A tryptophan, with its broad aromatic ring, marks the site on our target, a PemK/MazF family toxin from a type II toxin-antitoxin system of Caulobacteraceae. The designs are 63-residue minibinders. Every structure and binding change here comes from computation, not observation.

Target sequence: MSAQYRPFDVVAVAFGEGASAKRRPALIVSNPEFEKATGLVWVAMITTPDHARRFGDIPINDQRAAGLPATSVVRASKLATLAVGKIKRRLGSLSETDRAGARVALRAAAGFS

Starting binder: SLADDFEIIFTNEGVSDDELGEGEIVFELNISTVIIRKHPDASEEEAEAVFRALIAELRELLA

In silico complex, binder last:
Amino acid sequence: MSAQYRPFDVVAVAFGEGASAKRRPALIVSNPEFEKATGLVWVAMITTPDHARRFGDIPINDQRAAGLPATSVVRASKLATLAVGKIKRRLGSLSETDRAGARVALRAAAGFS
Amino acid sequence: SLADDFEIIFTNEGVSDDELGEGEIVFELNISTVIIRKHPDASEEEAEAVFRALIAELRELLA
Repeated sequence: MSAQYRPFDVVAVAFGEGASAKRRPALIVSNPEFEKATGLVWVAMITTPDHARRFGDIPINDQRAAGLPATSVVRASKLATLAVGKIKRRLGSLSETDRAGARVALRAAAGFS
Repeated sequence: SLADDFEIIFTNEGVSDDELGEGEIVFELNISTVIIRKHPDASEEEAEAVFRALIAELRELLA
């Protein structure tokens, strides 16, 4: 099966099961070869700036490109491996400028510079 | 490697809110520490291996 998602795609993911399931935005950080081989993706979670700040938070400046209706940040410190079936739709992708910011934040979270 | 420098902490917190499938893992990074939530049936050794793979892949993506 062909891979569906590329790095820096912004997606809506379903977390939890049953009555507590919640749809949350997330940033794809895995390459298509990983998805094709495993049926999984790696994501960085996206949240609102009202939450307590963590290192590695970086604002998303171009909300339209990302497909996000509210002010949002990439939380590079919160990563996940998720089944591709947990992705409910693609919302958009980061602008070139926001990709550069995300790269900086992800490098910091992964412990290299 | 920088992945080898992380202190790894496993937690069952959030099970009622974010029930994970067998291959699904959440990593919360905080300078030199990673908190891992995993499916109860997944082994800690396997979850640690996935974390190391994630860090390696991020270095490739970001190189």

That tryptophan is target W42. The binder's helix lies across it, while the binder's second strand pairs with target S77, L79 and T81 through backbone hydrogen bonds. Each mutant is built on and compared with the template, the best design so far. Residues are the binder's unless marked as the target's.

## Mutant 1: D17E/E57I

Problem: Loop residue D17 grazes target S20. In the helix, E57 hydrogen-bonds to target N31 and rests on target W42. Does D17E/E57I cost us anything in binding?

Solution: No, predicted binding holds, and the template stays. E17 brushes target K22, while I57 lies against target F34 and W42. Added nonpolar contact may offset the lost hydrogen bond.

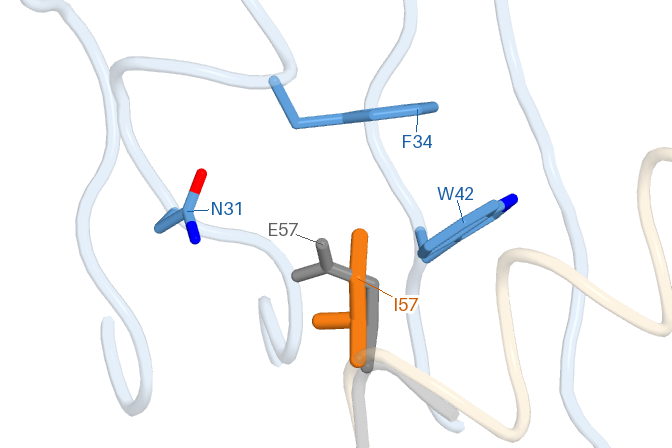
E57I beside target N31, F34 and W42, with the old side chain gray, the new one orange and target residues blue. These views use one predicted model apiece and draw its polar contacts as dashes; the text goes by what most predictions agree on, which may be fewer bonds.

## Mutant 2: L2P

Problem: L2, near the binder's N-terminus, leans on target F112. Can L2P be regarded as beneficial for engaging the target?

Solution: No, it is predicted to be severely detrimental. No reliable bound arrangement emerges. Proline shortens the side chain's reach and restricts the backbone, and either could be responsible.

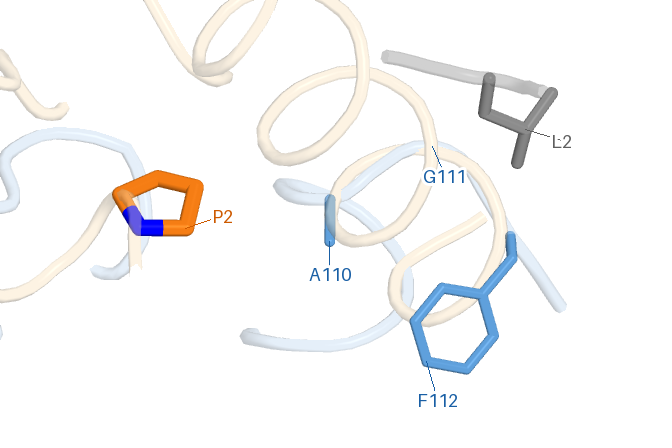
L2P, overlaid on the template's pose, near target A110, G111 and F112.

## Mutant 3: E19T

Problem: Loop residue E19 only skims target G16, E17 and K86. How does E19T change affinity?

Solution: It probably lowers it sharply, and the model cannot place the binder with confidence. Such faint contacts do not explain the drop.

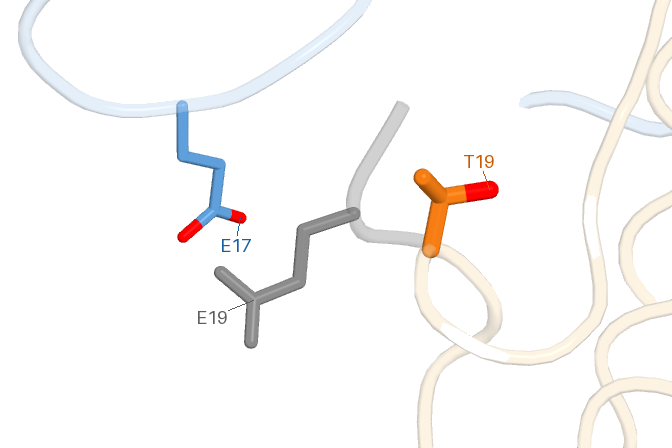
E19T, overlaid on the template's pose, near target E17.

## Mutant 4: E28F/S32G

Problem: E28, in the pairing strand, forms a salt bridge with target R54. Loop residue S32 has no lasting contact. Does E28F/S32G cost us binding?

Solution: No, it gains predicted binding and becomes the template. F28 rests against target K78, whose hydrocarbon stem can suit an aromatic ring. G32 makes no regular contact but could ease the loop's turn, so neither swap gets sole credit.

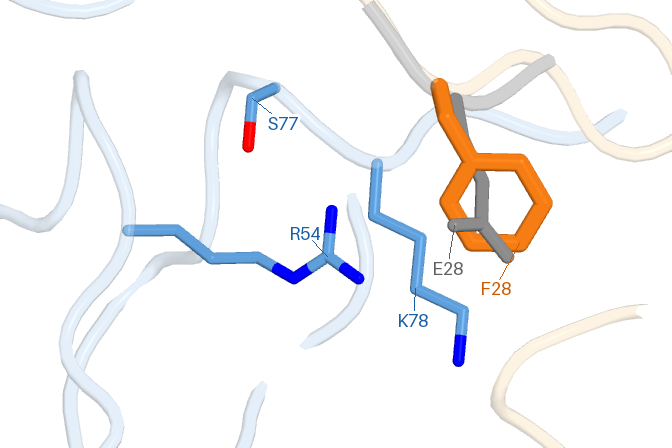
E28F with target R54, S77 and K78.

## Mutant 5: E19R/L54K

Problem: In this template, E19 shares a backbone hydrogen bond with target G16. Helix residue L54 nestles against target W42 and L79. Is E19R/L54K beneficial?

Solution: No, the prediction is far worse, with no dependable placement. A charged lysine between nonpolar side chains is a plausible cause, though the charge reversal at 19 may contribute.

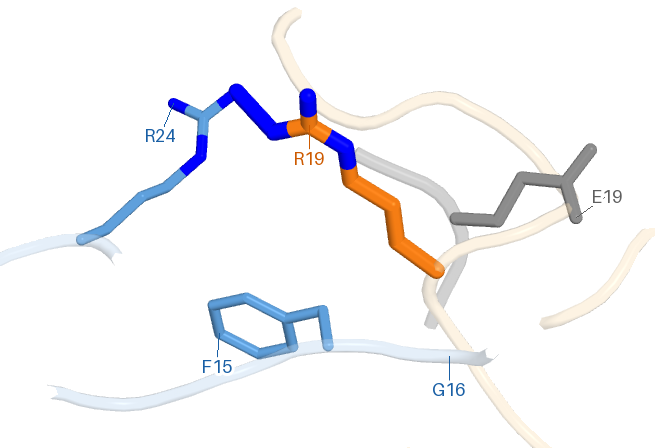
E19R with target F15, G16 and R24.

## Mutant 6: A53N

Problem: The methyl group of helix residue A53 sits on target W42. How does A53N change affinity?

Solution: It probably lowers it greatly, and the bound arrangement becomes uncertain. Asparagine may be too large or too polar here, and it favors helices less than alanine does.

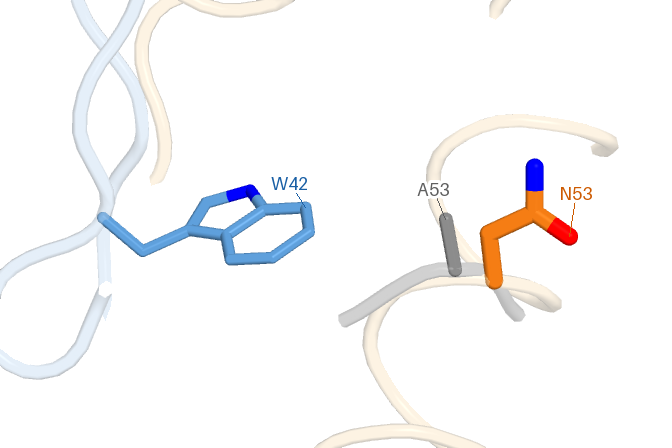
A53N, overlaid on the template's pose, beside target W42.

## Mutant 7: V15I/L54V/E57L/A63E

Problem: V15 grazes target K78, and terminal A63 grazes target R103 and R107. L54 touches target W42 and L79, and E57 target N31 and W42. Do these four swaps cost us binding?

Solution: Yes, much predicted binding is lost. I15 loses its contact, and E63 only brushes target R107. L57 meets target S30 and W42 without a hydrogen bond, while V54 keeps target W42 but misses L79. The shorter side chain at 54 is one suspect among several.

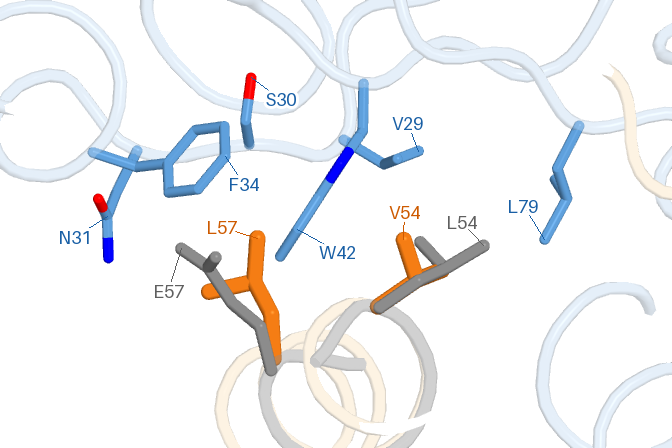
E57L and L54V with target V29, S30, N31, F34, W42 and L79.

## Mutant 8: L62I

Problem: At the helix's end, L62 lies among target R103, L106, R107 and F112, with a backbone hydrogen bond to that R107. Does L62I benefit engagement?

Solution: No, it is predicted to be detrimental. I62 keeps all these contacts, so they offer no explanation. Farther off, E24 loses target F15 and G16, and I25 loses its packing with target T81, hinting at a shifted fit.

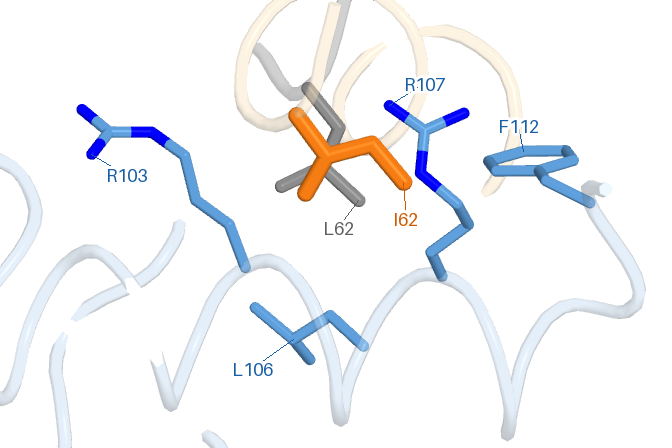
L62I among target R103, L106, R107 and F112.

## Mutant 9: E24M

Problem: Just before the pairing strand, E24 touches target F15 and L82, hydrogen-bonds to the backbone of target G16 and forms a salt bridge with target K86. How does E24M change affinity?

Solution: It probably lowers it steeply, and no convincing complex is found. Methionine can mimic glutamate's hydrocarbon stem but not its carboxylate, so the polar links likely matter.

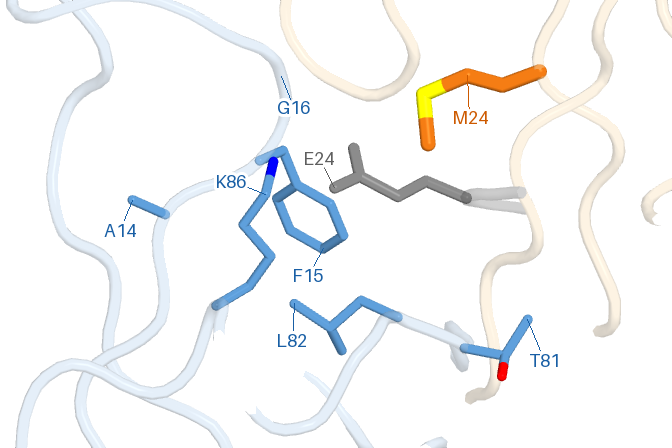
E24M, overlaid on the template's pose, near target F15, G16, L82 and K86.

## Mutant 10: S16G/L20I/I25V/L54A

Problem: In the loop, S16 has no regular partner and L20 rests on target F15. Strand residue I25 packs and pairs with target T81, and L54 spans target W42 and L79. Is there a binding cost to these swaps?

Solution: Yes, a large predicted one. G16 stays free, I20 merely skims target F15 and L82, V25 keeps only its backbone bond, and A54 no longer reaches target L79. Thinner packing at several places may add up.

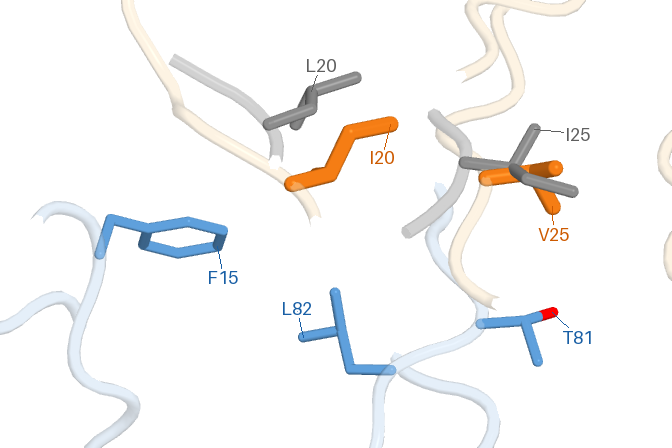
I25V and L20I with target F15, T81 and L82.

## Mutant 11: V15S

Problem: Loop residue V15 makes only glancing contact with target K78. Can V15S be regarded as beneficial?

Solution: No, predicted binding falls. S15 has no steady partner, although the helix gains contacts with target F8 and F112. The interface explains little here; valine may help shape the binder's own loop.

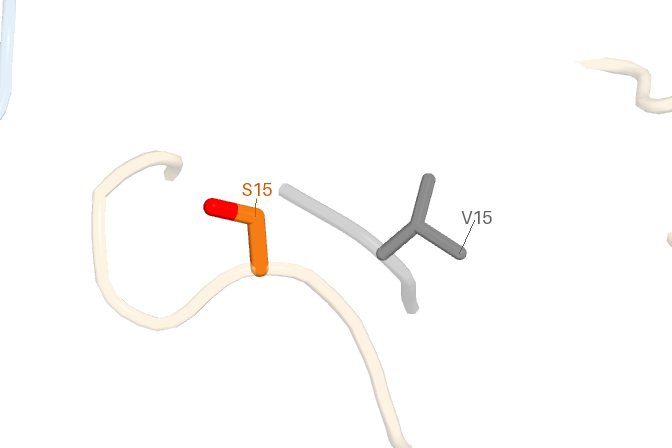
V15S, with the template overlaid on the new pose and no target residue close enough to draw.

## Mutant 12: G23Q

Problem: Loop residue G23 lightly touches target T81. How does G23Q change affinity?

Solution: It probably lowers it drastically, leaving no trustworthy pose. Glycine allows backbone angles that other residues resist, and the turn into the pairing strand may need them.

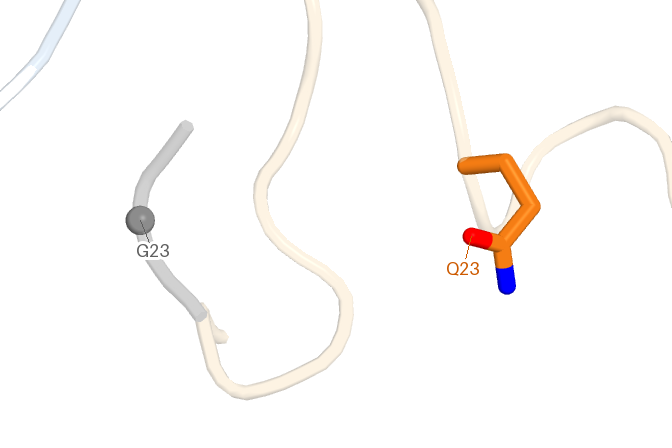
G23Q, overlaid on the template's pose, with no target residue close enough to draw.

## Mutant 13: E57N

Problem: E57 still hydrogen-bonds to target N31 and lies on target W42. Does E57N cost us anything in binding?

Solution: No, predicted binding improves, and this becomes the template. N57 keeps both partners, touches target S30 and adds hydrogen bonds to the backbone of target V29 and N31. A short amide that both donates and accepts hydrogen bonds seems to suit this loop better than a carboxylate or a hydrocarbon.

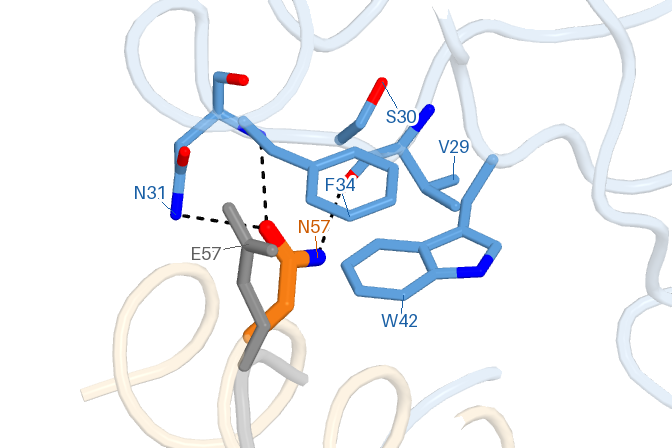
E57N with target V29, S30, N31, F34 and W42.

## Mutant 14: E24A/F27H/F28L/L61Q

Problem: E24 now touches target L82 and bridges to target K86. F27 covers target L79 and A80, and F28 target K78. Helix residue L61 meets target P7, F8, V29 and R103. Are these swaps beneficial together?

Solution: No, they are predicted to be highly detrimental. H27 and L28 keep their partners, and H27 adds a hydrogen bond to target T81. But A24 loses the salt bridge, and Q61 gives up target F8 and R103 while hydrogen-bonding to the backbone of target V29. The lost charge and nonpolar packing may outweigh the new bonds.

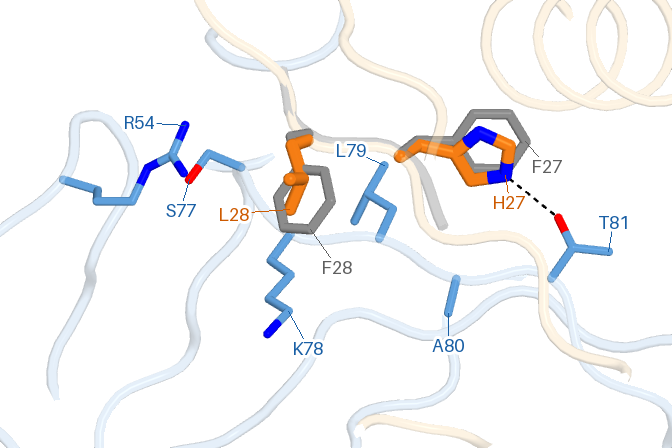
F27H and F28L with target R54 and the strand from S77 to T81.

## Mutant 15: L20A/L29E/A53L/L58V

Problem: L20 touches target F15, A53 target W42, and L58 target V29 and F112. Strand residue L29 pairs with target S77 and lies against target L79 and A109. How does this set change affinity?

Solution: It probably lowers it heavily, and the model settles on no clear complex. Burying a charge at 29, crowding 53 and trimming two leucines could each contribute.

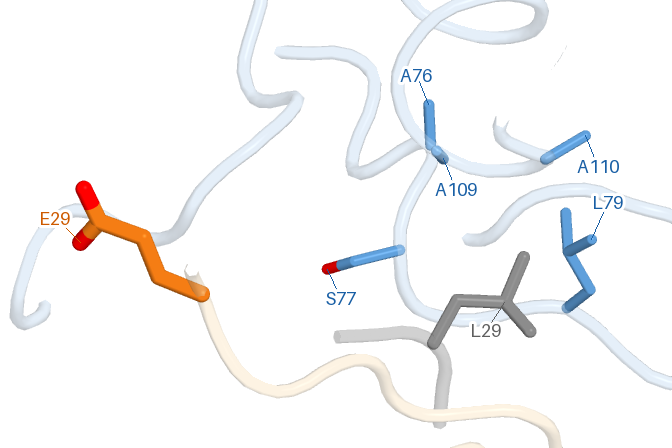
L29E, overlaid on the template's pose, near target S77, L79, A109 and A110.

## Mutant 16: L62I

Problem: In the template carrying N57, L62 still sits among target R103, L106, R107 and F112. Does L62I cost us binding here?

Solution: No, predicted binding holds, and the template stays. I62 again keeps its contacts, while L58 trades target F112 for L106. Given mutant 8, the swap's effect may depend on the rest of the binder, but neither case shows a gain.

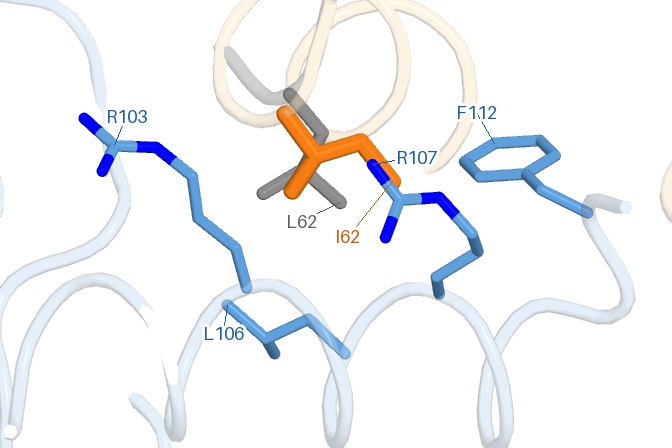
L62I beside target R103, L106, R107 and F112.

## Mutant 17: E19T/I31R

Problem: E19 now shares a backbone hydrogen bond with target E17. I31, just past the pairing strand, rests on target F55. Is E19T/I31R beneficial?

Solution: No, it is predicted to be inconsequential, so the template stays. T19 keeps the backbone bond. R31 retains target F55, reaches target G111 and forms a backbone bond with target A109. E19T is tolerated here, unlike in mutant 3, perhaps because of R31 or the changed template.

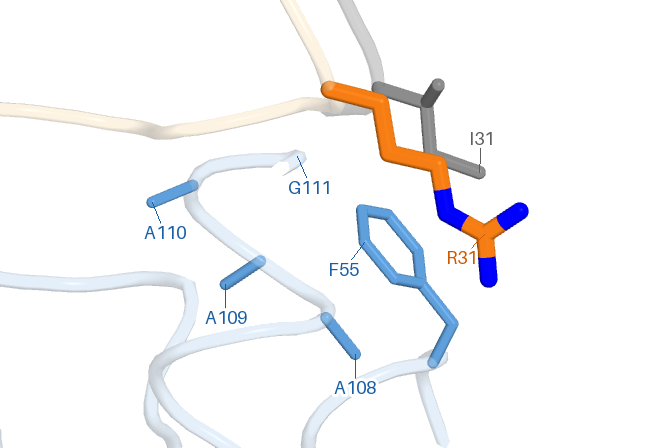
I31R with target F55 and A108 to G111.

## Mutant 18: S16D/D18P/I31R/H39R

Problem: Loop residues S16, D18 and H39 have no steady partners in this template, and I31 touches target F55. How do these swaps change affinity?

Solution: They probably raise it, and the mutant becomes the template. P18 lies against target F15, G16 and S20, and R39 forms a salt bridge with target E17. D16 stays free, but its neighbor D17 bridges to target K78. R31 repeats its contacts from mutant 17. A stiffer loop and paired charges may both help, though no swap is isolated.

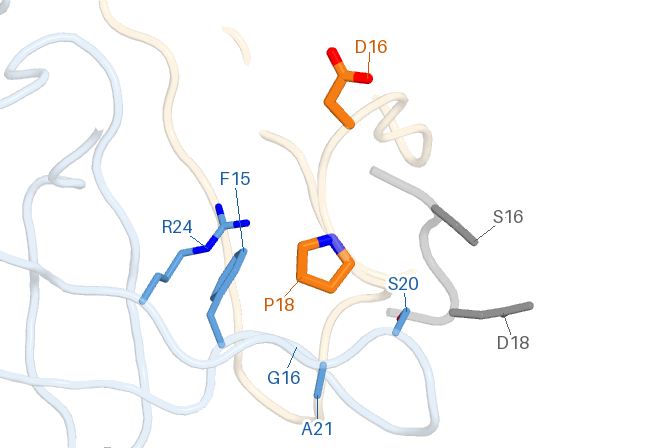
D18P and S16D near target F15, G16 and S20, with the previous template overlaid on the new pose.

## What the target wants

The best design is mutant 18, carrying S16D/D18P/E28F/I31R/S32G/H39R/E57N. Its predicted binding is far better than the start's, and its interface is modelled with confidence.

Final binder: SLADDFEIIFTNEGVDDPELGEGEIVFFLNRGTVIIRKRPDASEEEAEAVFRALIANLRELLA

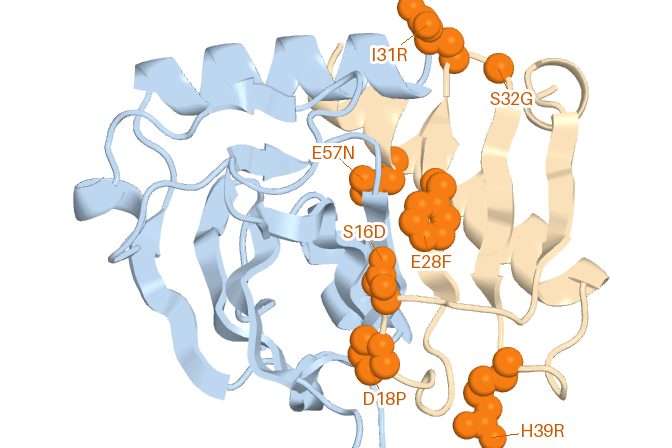
The final complex, with the target pale blue, the binder pale orange and side chains changed from the start as orange spheres.

The predictions favor a strand that pairs through positions 25, 27 and 29 with target T81, L79 and S77, carrying nonpolar side chains such as F27, F28 and L29. Against target W42, they favor a small alanine at 53 and a leucine at 54 that also reaches target L79, though 54 is only ever changed alongside other positions. Asparagine at 57, bonding to the loop around target N31, is the one gain traced to a single swap. Leucines at 58, 61 and 62 cover the patch around target V29, L106 and F112.

In the loops, the predictions favor keeping V15, G23 and an acidic E24 facing target K86. P18 and L20 cover target F15, and R31 and R39 add contacts at the edges, with their individual worth unresolved. The modelled results argue against proline at 2 and asparagine at 53 and, less directly, against charges at 29 or 54 and trimming the nonpolar side chains that meet target F15 and L79.